Researcher: The site on this target, the DNA mismatch repair protein MutT from Bacillales, mixes greasy side chains with charged ones, many of them acidic. How does an 80-residue minibinder cover the first kind without leaving the second short of water or partners?

The target: MLKYTLCFIRKGSKLLLLNRTKSPNMGLWNGVGGKIEENETPIEGILREAWEETGIALDTVIHAGNVTWKSDQANSGMYLFLADLPEGVETQTPLSTREGILEWKEIDWILHPDNKGIVDNIPIYLAKILNGQIDLEYKFTYKEDIMVRYEIVKLDNQKDLVKI

The starting binder: MPPTIYVVKAFKSAKEAKEYVERIAKKRNKSVEEAIRLLEEAAKKGLEVVAFPLYDPEKEKLLSVMIYVDGKRYRFVNKD

Modeller: Its strands lie across a target helix carrying Glu44, Leu47, Arg48, Trp51 and Glu52. Every structure and binding effect here is computed, not measured.

Researcher: Tell me whether mutating binder Val7 to Ser affects binding.

Modeller: It doesn't appear to in the predictions. Valine only grazes target Asp59, and serine grazes Asp59 and Thr60, so this strand position probably contributes little. The starting design remains the running best.

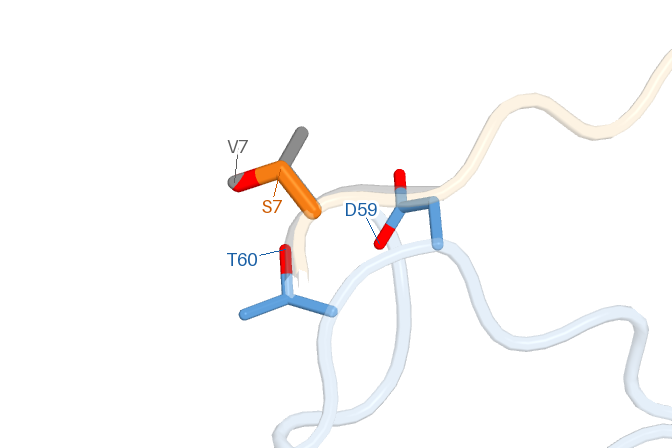
Val7 to Ser near target Asp59 and Thr60, with the old side chain gray, the new one orange and target residues blue. Each close-up shows one of several predicted models, with close polar atoms joined by dashes; the text goes by what most predictions agree on, which may be fewer bonds.

Researcher: Does Phe52 to Ile strengthen binding?

Modeller: No, predicted binding gets much weaker. The phenylalanine rests against target Leu47, Trp51 and Ala57, while the mutant has no reliable placement. A shorter, branched side chain probably cannot span that patch as the ring does.

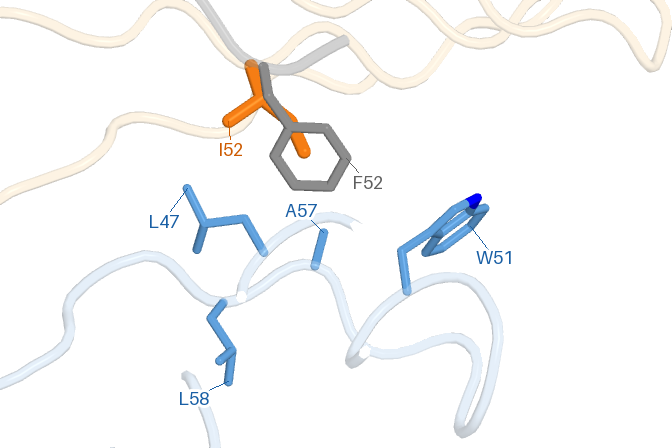
Phe52 to Ile beside target Leu47, Trp51, Ala57 and Leu58.

Researcher: How does binding shift, if at all, with Leu54 to Ile, Ser64 to Pro and Tyr68 to Phe together?

Modeller: It shifts sharply downward in the model, leaving the pose uncertain. In the running best, Leu54 packs against target Glu44, Ser64 hydrogen-bonds to it, and Tyr68 hydrogen-bonds to Glu52. Both hydroxyls go, and proline may distort the strand, but the effects cannot be separated.

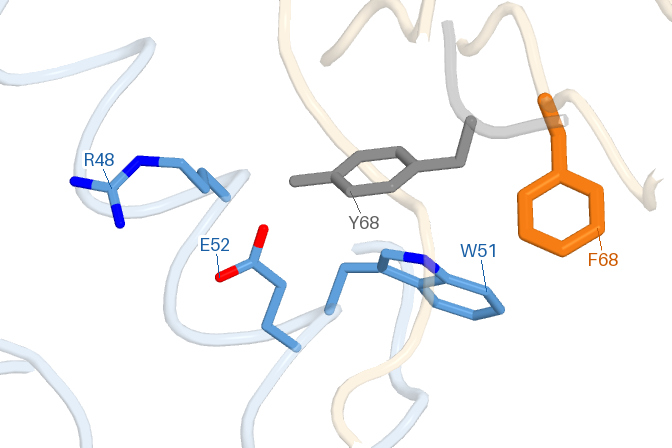
Tyr68 to Phe, laid onto the earlier design's pose, by target Arg48, Trp51 and Glu52.

Researcher: Is Ala10 to Ile likely to strengthen binding?

Modeller: No, it is predicted to weaken it greatly. The alanine sits against target Ala57, and no dependable complex emerges with isoleucine. There may be room for little more than a methyl group.

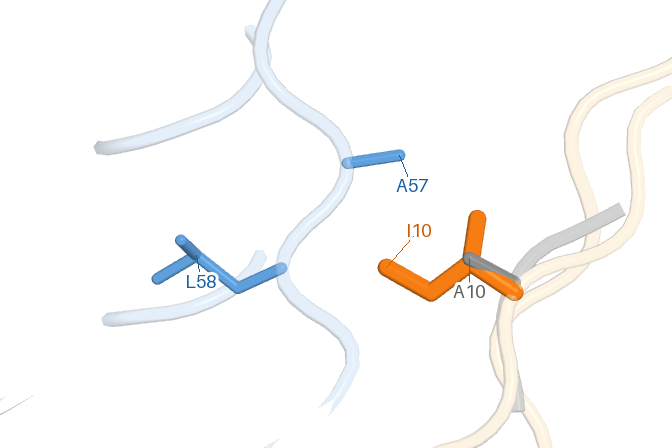
Ala10 to Ile next to target Ala57 and Leu58.

Researcher: Tell me whether combining Ala10 to Val, Val50 to Asp and Phe52 to Tyr affects binding.

Modeller: It seems to: predicted binding weakens greatly, with no clear pose. The original residues cover the nonpolar patch of target Leu47, Trp51 and Ala57. Added bulk, a charge beside the tryptophan or a buried hydroxyl could each be responsible.

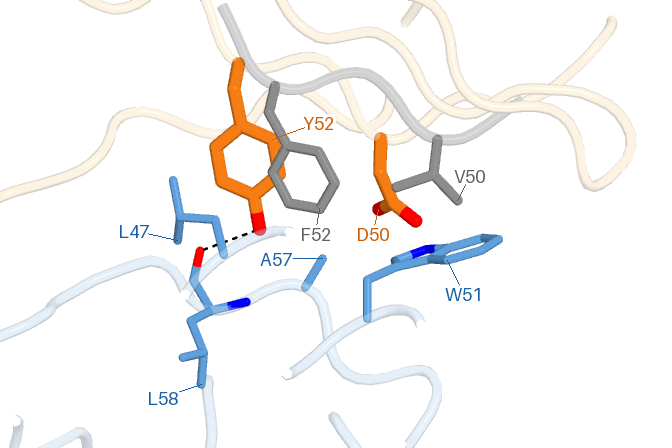
Phe52 to Tyr and Val50 to Asp around target Leu47, Trp51, Ala57 and Leu58.

Researcher: Does Met66 to Glu strengthen binding?

Modeller: No, modelled binding falls steeply and the docking becomes doubtful. Methionine lies against target Leu47 and Arg48. Glutamate might seem a partner for that arginine, but it probably sacrifices nonpolar packing and brings negative charge near target Glu44.

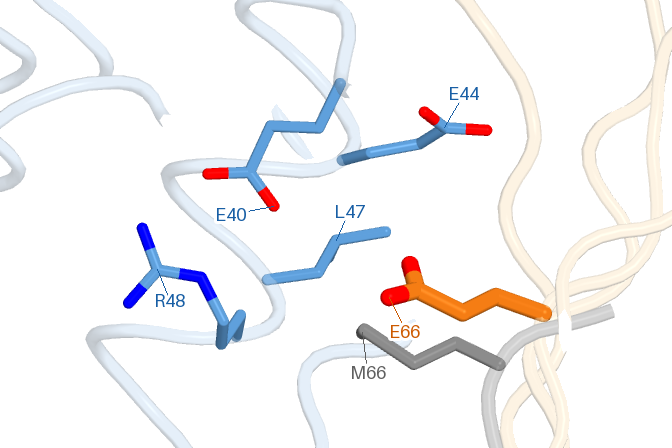
Met66 to Glu among target Glu40, Glu44, Leu47 and Arg48.

Researcher: Which way, if any, does Tyr68 to Lys shift binding?

Modeller: Far downward, by prediction, with no trustworthy pose. Tyrosine packs against target Trp51 and Glu52 and hydrogen-bonds to the latter. Lysine could pair with the glutamate, but presumably cannot replace the ring's broad surface.

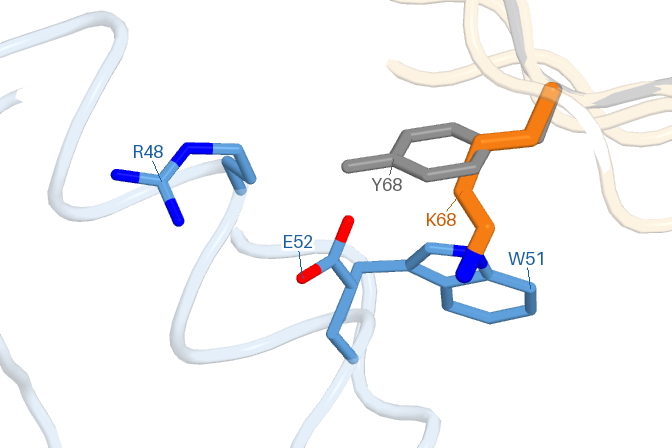
Tyr68 to Lys, laid onto the earlier design's pose, near target Arg48, Trp51 and Glu52.

Researcher: Are Pro3 to Leu, Tyr6 to Phe and Arg75 to Ser together likely to strengthen binding?

Modeller: No, they are predicted to weaken it, and the placement is unsure. Pro3 touches target Ile134, and Tyr6 meets Ile43, Leu161 and Val162. Arg75 forms a salt bridge with Glu44 and a hydrogen bond to the Asn39 backbone. Serine probably reaches neither, though no design tests that mutation alone.

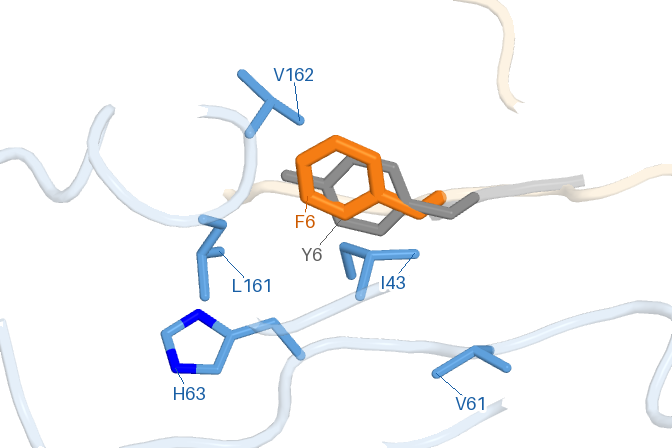
Tyr6 to Phe amid target Ile43, Val61, His63, Leu161 and Val162.

Researcher: Tell me whether Thr4 to Gly affects binding.

Modeller: It seems to: predicted binding improves, and this becomes the running best. Glycine keeps the backbone hydrogen bond to target His63. Binder Met1 gains packing against Pro42 and Ile43 and a backbone hydrogen bond to His63. Meanwhile, binder Tyr6 loses Leu161 and Val162, and Leu63 loses Val162. Glycine's flexibility or small size may let the binder's tail settle differently.

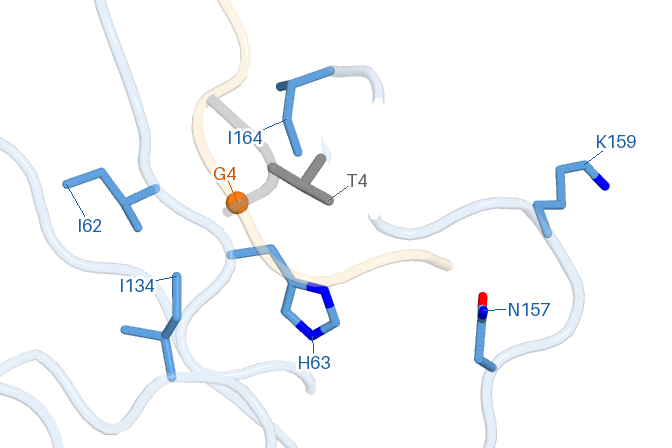
Thr4 to Gly with target Ile62, His63, Ile134, Asn157, Lys159 and Ile164.

Researcher: With Gly4 carried forward, do Pro3 to Glu, Gly4 to Ile and Glu58 to Asp strengthen binding?

Modeller: No, computed binding gets much weaker, and the pose moves. Pro3 meets target Ile134, Asp135, Leu155 and Leu161, whereas glutamate keeps only Ile134. Ile4 lacks the backbone bond to His63, and Met1's new contacts vanish, although Tyr6 regains Leu161 and Val162. Binder position 58 has no lasting contact either way. That points toward the tail mutations without isolating either.

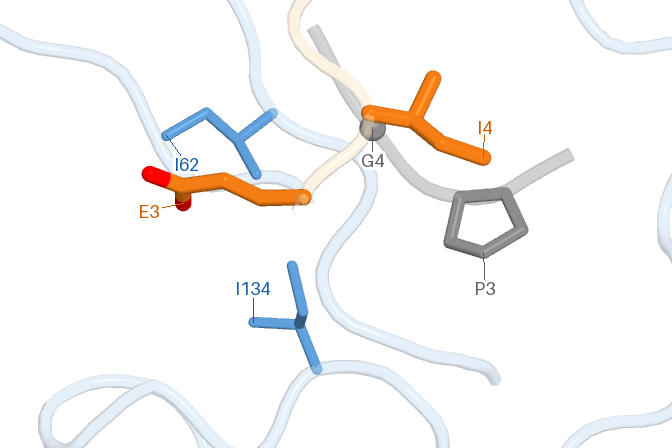
Pro3 to Glu and Gly4 to Ile by target Ile62 and Ile134, with the old binder laid onto the new pose.

Researcher: How does binding shift with Pro3 to Phe, Ala10 to Ile and Lys12 to Ile?

Modeller: Steeply downward in the predictions, without a settled pose. Pro3 has the packing just described, Ala10 sits against target Ala57, and Lys12 only brushes it. Ile10 is very damaging alone in the starting design, so it may suffice here.

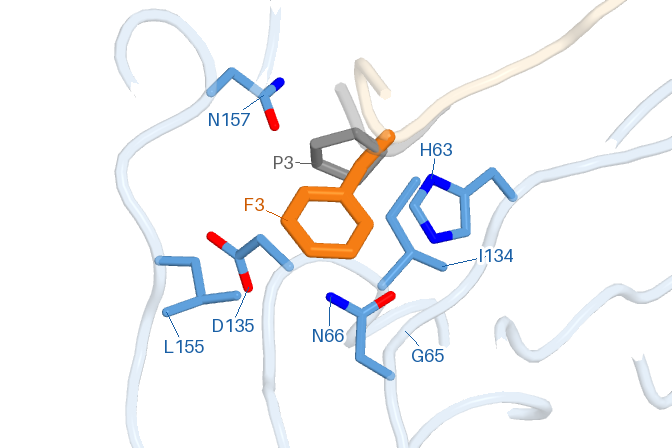
Pro3 to Phe near target His63, Gly65, Asn66, Ile134, Asp135, Leu155 and Asn157.

Researcher: Is Val50 to Tyr likely to strengthen binding?

Modeller: No, the model expects it to weaken greatly and cannot place the binder with confidence. Valine packs against target Trp51. Aromatic stacking sounds attractive, but the space may suit only a compact nonpolar group.

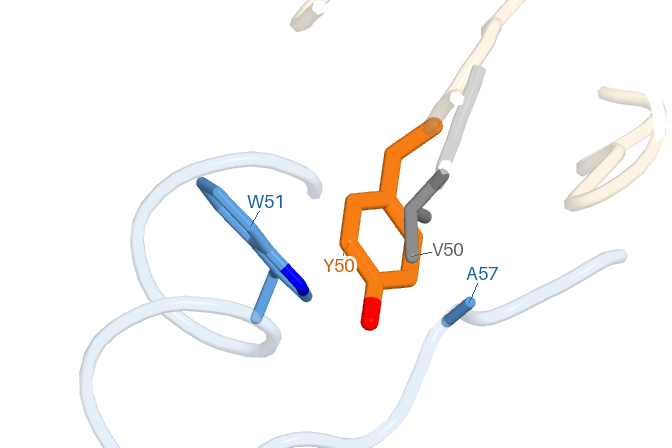
Val50 to Tyr beside target Trp51 and Ala57.

Researcher: Tell me whether Phe52 to Leu affects binding.

Modeller: It seems to: predicted binding weakens greatly, and the pose is unresolved. Like isoleucine, leucine is greasy yet does not stand in for phenylalanine against target Leu47, Trp51 and Ala57. The ring's size and flat shape probably matter.

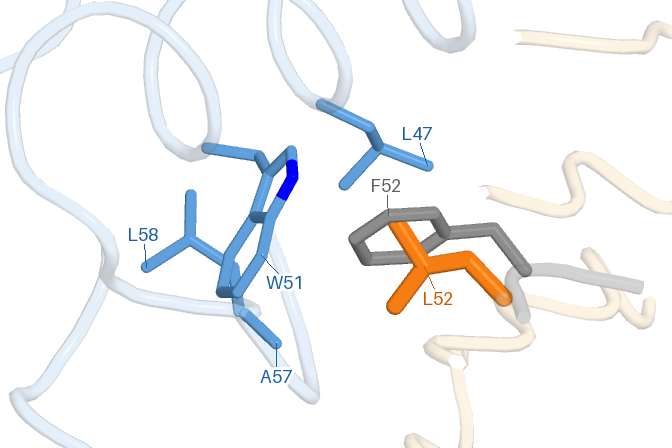
Phe52 to Leu facing target Leu47, Trp51, Ala57 and Leu58.

Researcher: Do Val50 to Ser, Leu54 to Met and Arg75 to Trp together strengthen binding?

Modeller: No, modelled binding drops heavily, with no convincing arrangement. Val50 covers target Trp51, Leu54 meets Ile43 and Glu44, and Arg75 pairs with Glu44. Serine offers less nonpolar surface and tryptophan cannot form a salt bridge, but the blame cannot be divided.

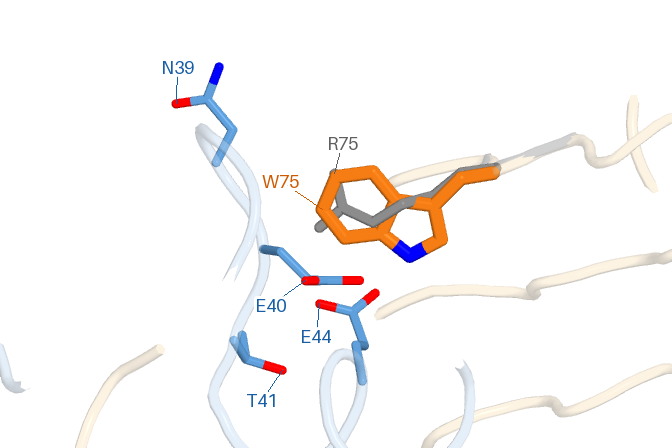
Arg75 to Trp, laid onto the earlier design's pose, near target Asn39, Glu40, Thr41 and Glu44.

Researcher: How does Tyr68 to Lys shift binding now that Gly4 is present?

Modeller: Far downward again in the model, with the pose still in doubt. Tyrosine's contacts with target Trp51 and Glu52 are the same here, and the altered tail evidently does not compensate for replacing it.

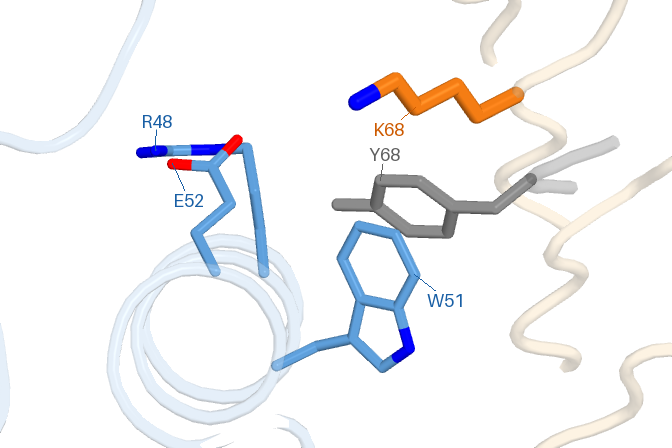
Tyr68 to Lys alongside target Arg48, Trp51 and Glu52.

Researcher: Are Tyr6 to Pro, Met66 to Leu and Lys79 to Glu together likely to strengthen binding?

Modeller: Yes, the prediction improves, making this the running best. The pose moves. Pro6 keeps target Ile43 and gains Val162, giving up tyrosine's contact with His63 and its backbone bond to Val61, since proline has no amide hydrogen. Leu66 keeps Arg48 but not Leu47, and position 79 makes no stable contact before or after. Binder Leu63 regains Val162, while Met1 loses its Pro42, Ile43 and His63 contacts. These trades don't clearly explain the gain, and no single mutation can be credited.

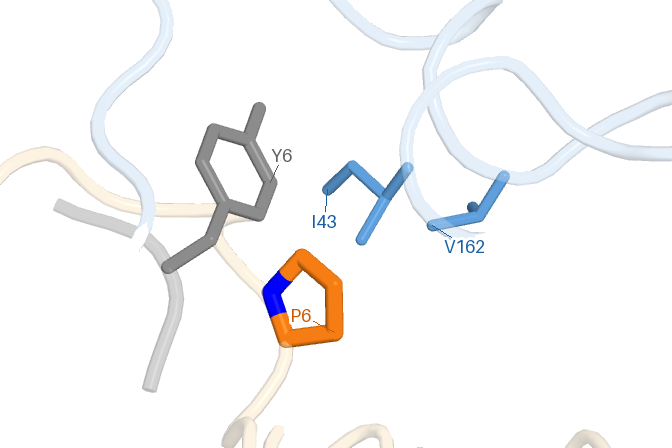
Tyr6 to Pro by target Ile43 and Val162, with the old binder laid onto the new pose.

Researcher: Keeping those mutations, tell me whether Val8 to Ser, Val50 to Arg and Leu63 to Glu affect binding.

Modeller: They seem to: predicted binding weakens greatly, and no firm pose remains. Val8 packs against target Leu47, Asp59 and Val61, Val50 against Trp51, and Leu63 against Val162. Each becomes polar or charged, which plausibly spoils that packing, though their shares are unknown.

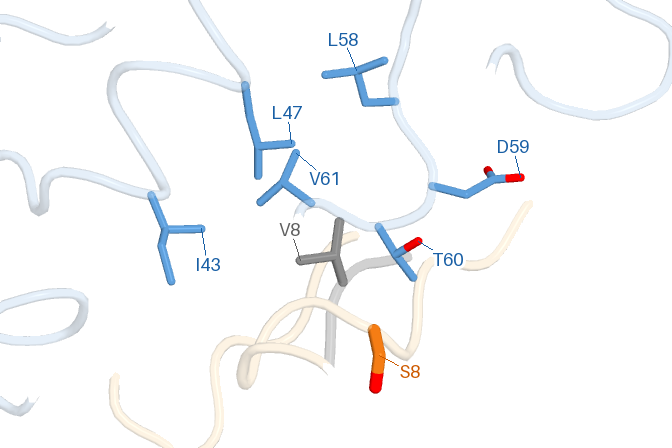
Val8 to Ser among target Ile43, Leu47, Leu58, Asp59, Thr60 and Val61.

Researcher: Which design comes out best overall?

Modeller: The one carrying Thr4 to Gly, Tyr6 to Pro, Met66 to Leu and Lys79 to Glu. It is predicted to bind far better than the start, with a confidently modelled interface.

Its sequence: MPPGIPVVKAFKSAKEAKEYVERIAKKRNKSVEEAIRLLEEAAKKGLEVVAFPLYDPEKEKLLSVLIYVDGKRYRFVNED

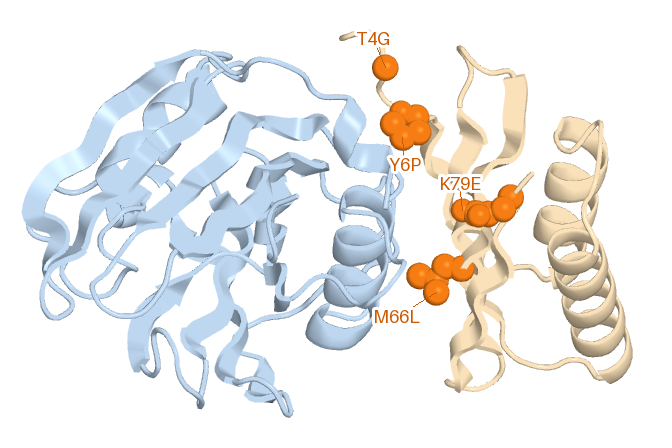
The whole final complex, with the target pale blue, the binder pale orange and side chains that differ from the start as orange spheres.

Researcher: What does this target want from a binder?

Modeller: The predictions favor a closely fitted nonpolar face over target Leu47, Trp51 and Ala57: phenylalanine at binder position 52, a small alanine at 10 and a compact valine at 50. They also favor tyrosine at 68, reaching Trp51 and Glu52, and an uncharged leucine or methionine at 66, against Arg48. In the tail they favor glycine at 4, while Pro6 helps only as part of a combination so far as we know.

With less direct evidence, they support keeping Val8, Leu54 and Leu63 for packing, and polar partners for the target's acids: Ser64 and Arg75 for Glu44, and the untested Arg73 for Glu37 and Glu52. They argue against extra bulk at 10 or 50, aliphatic replacements at 52, and trading packing at 66 or 68 for a hoped-for salt bridge.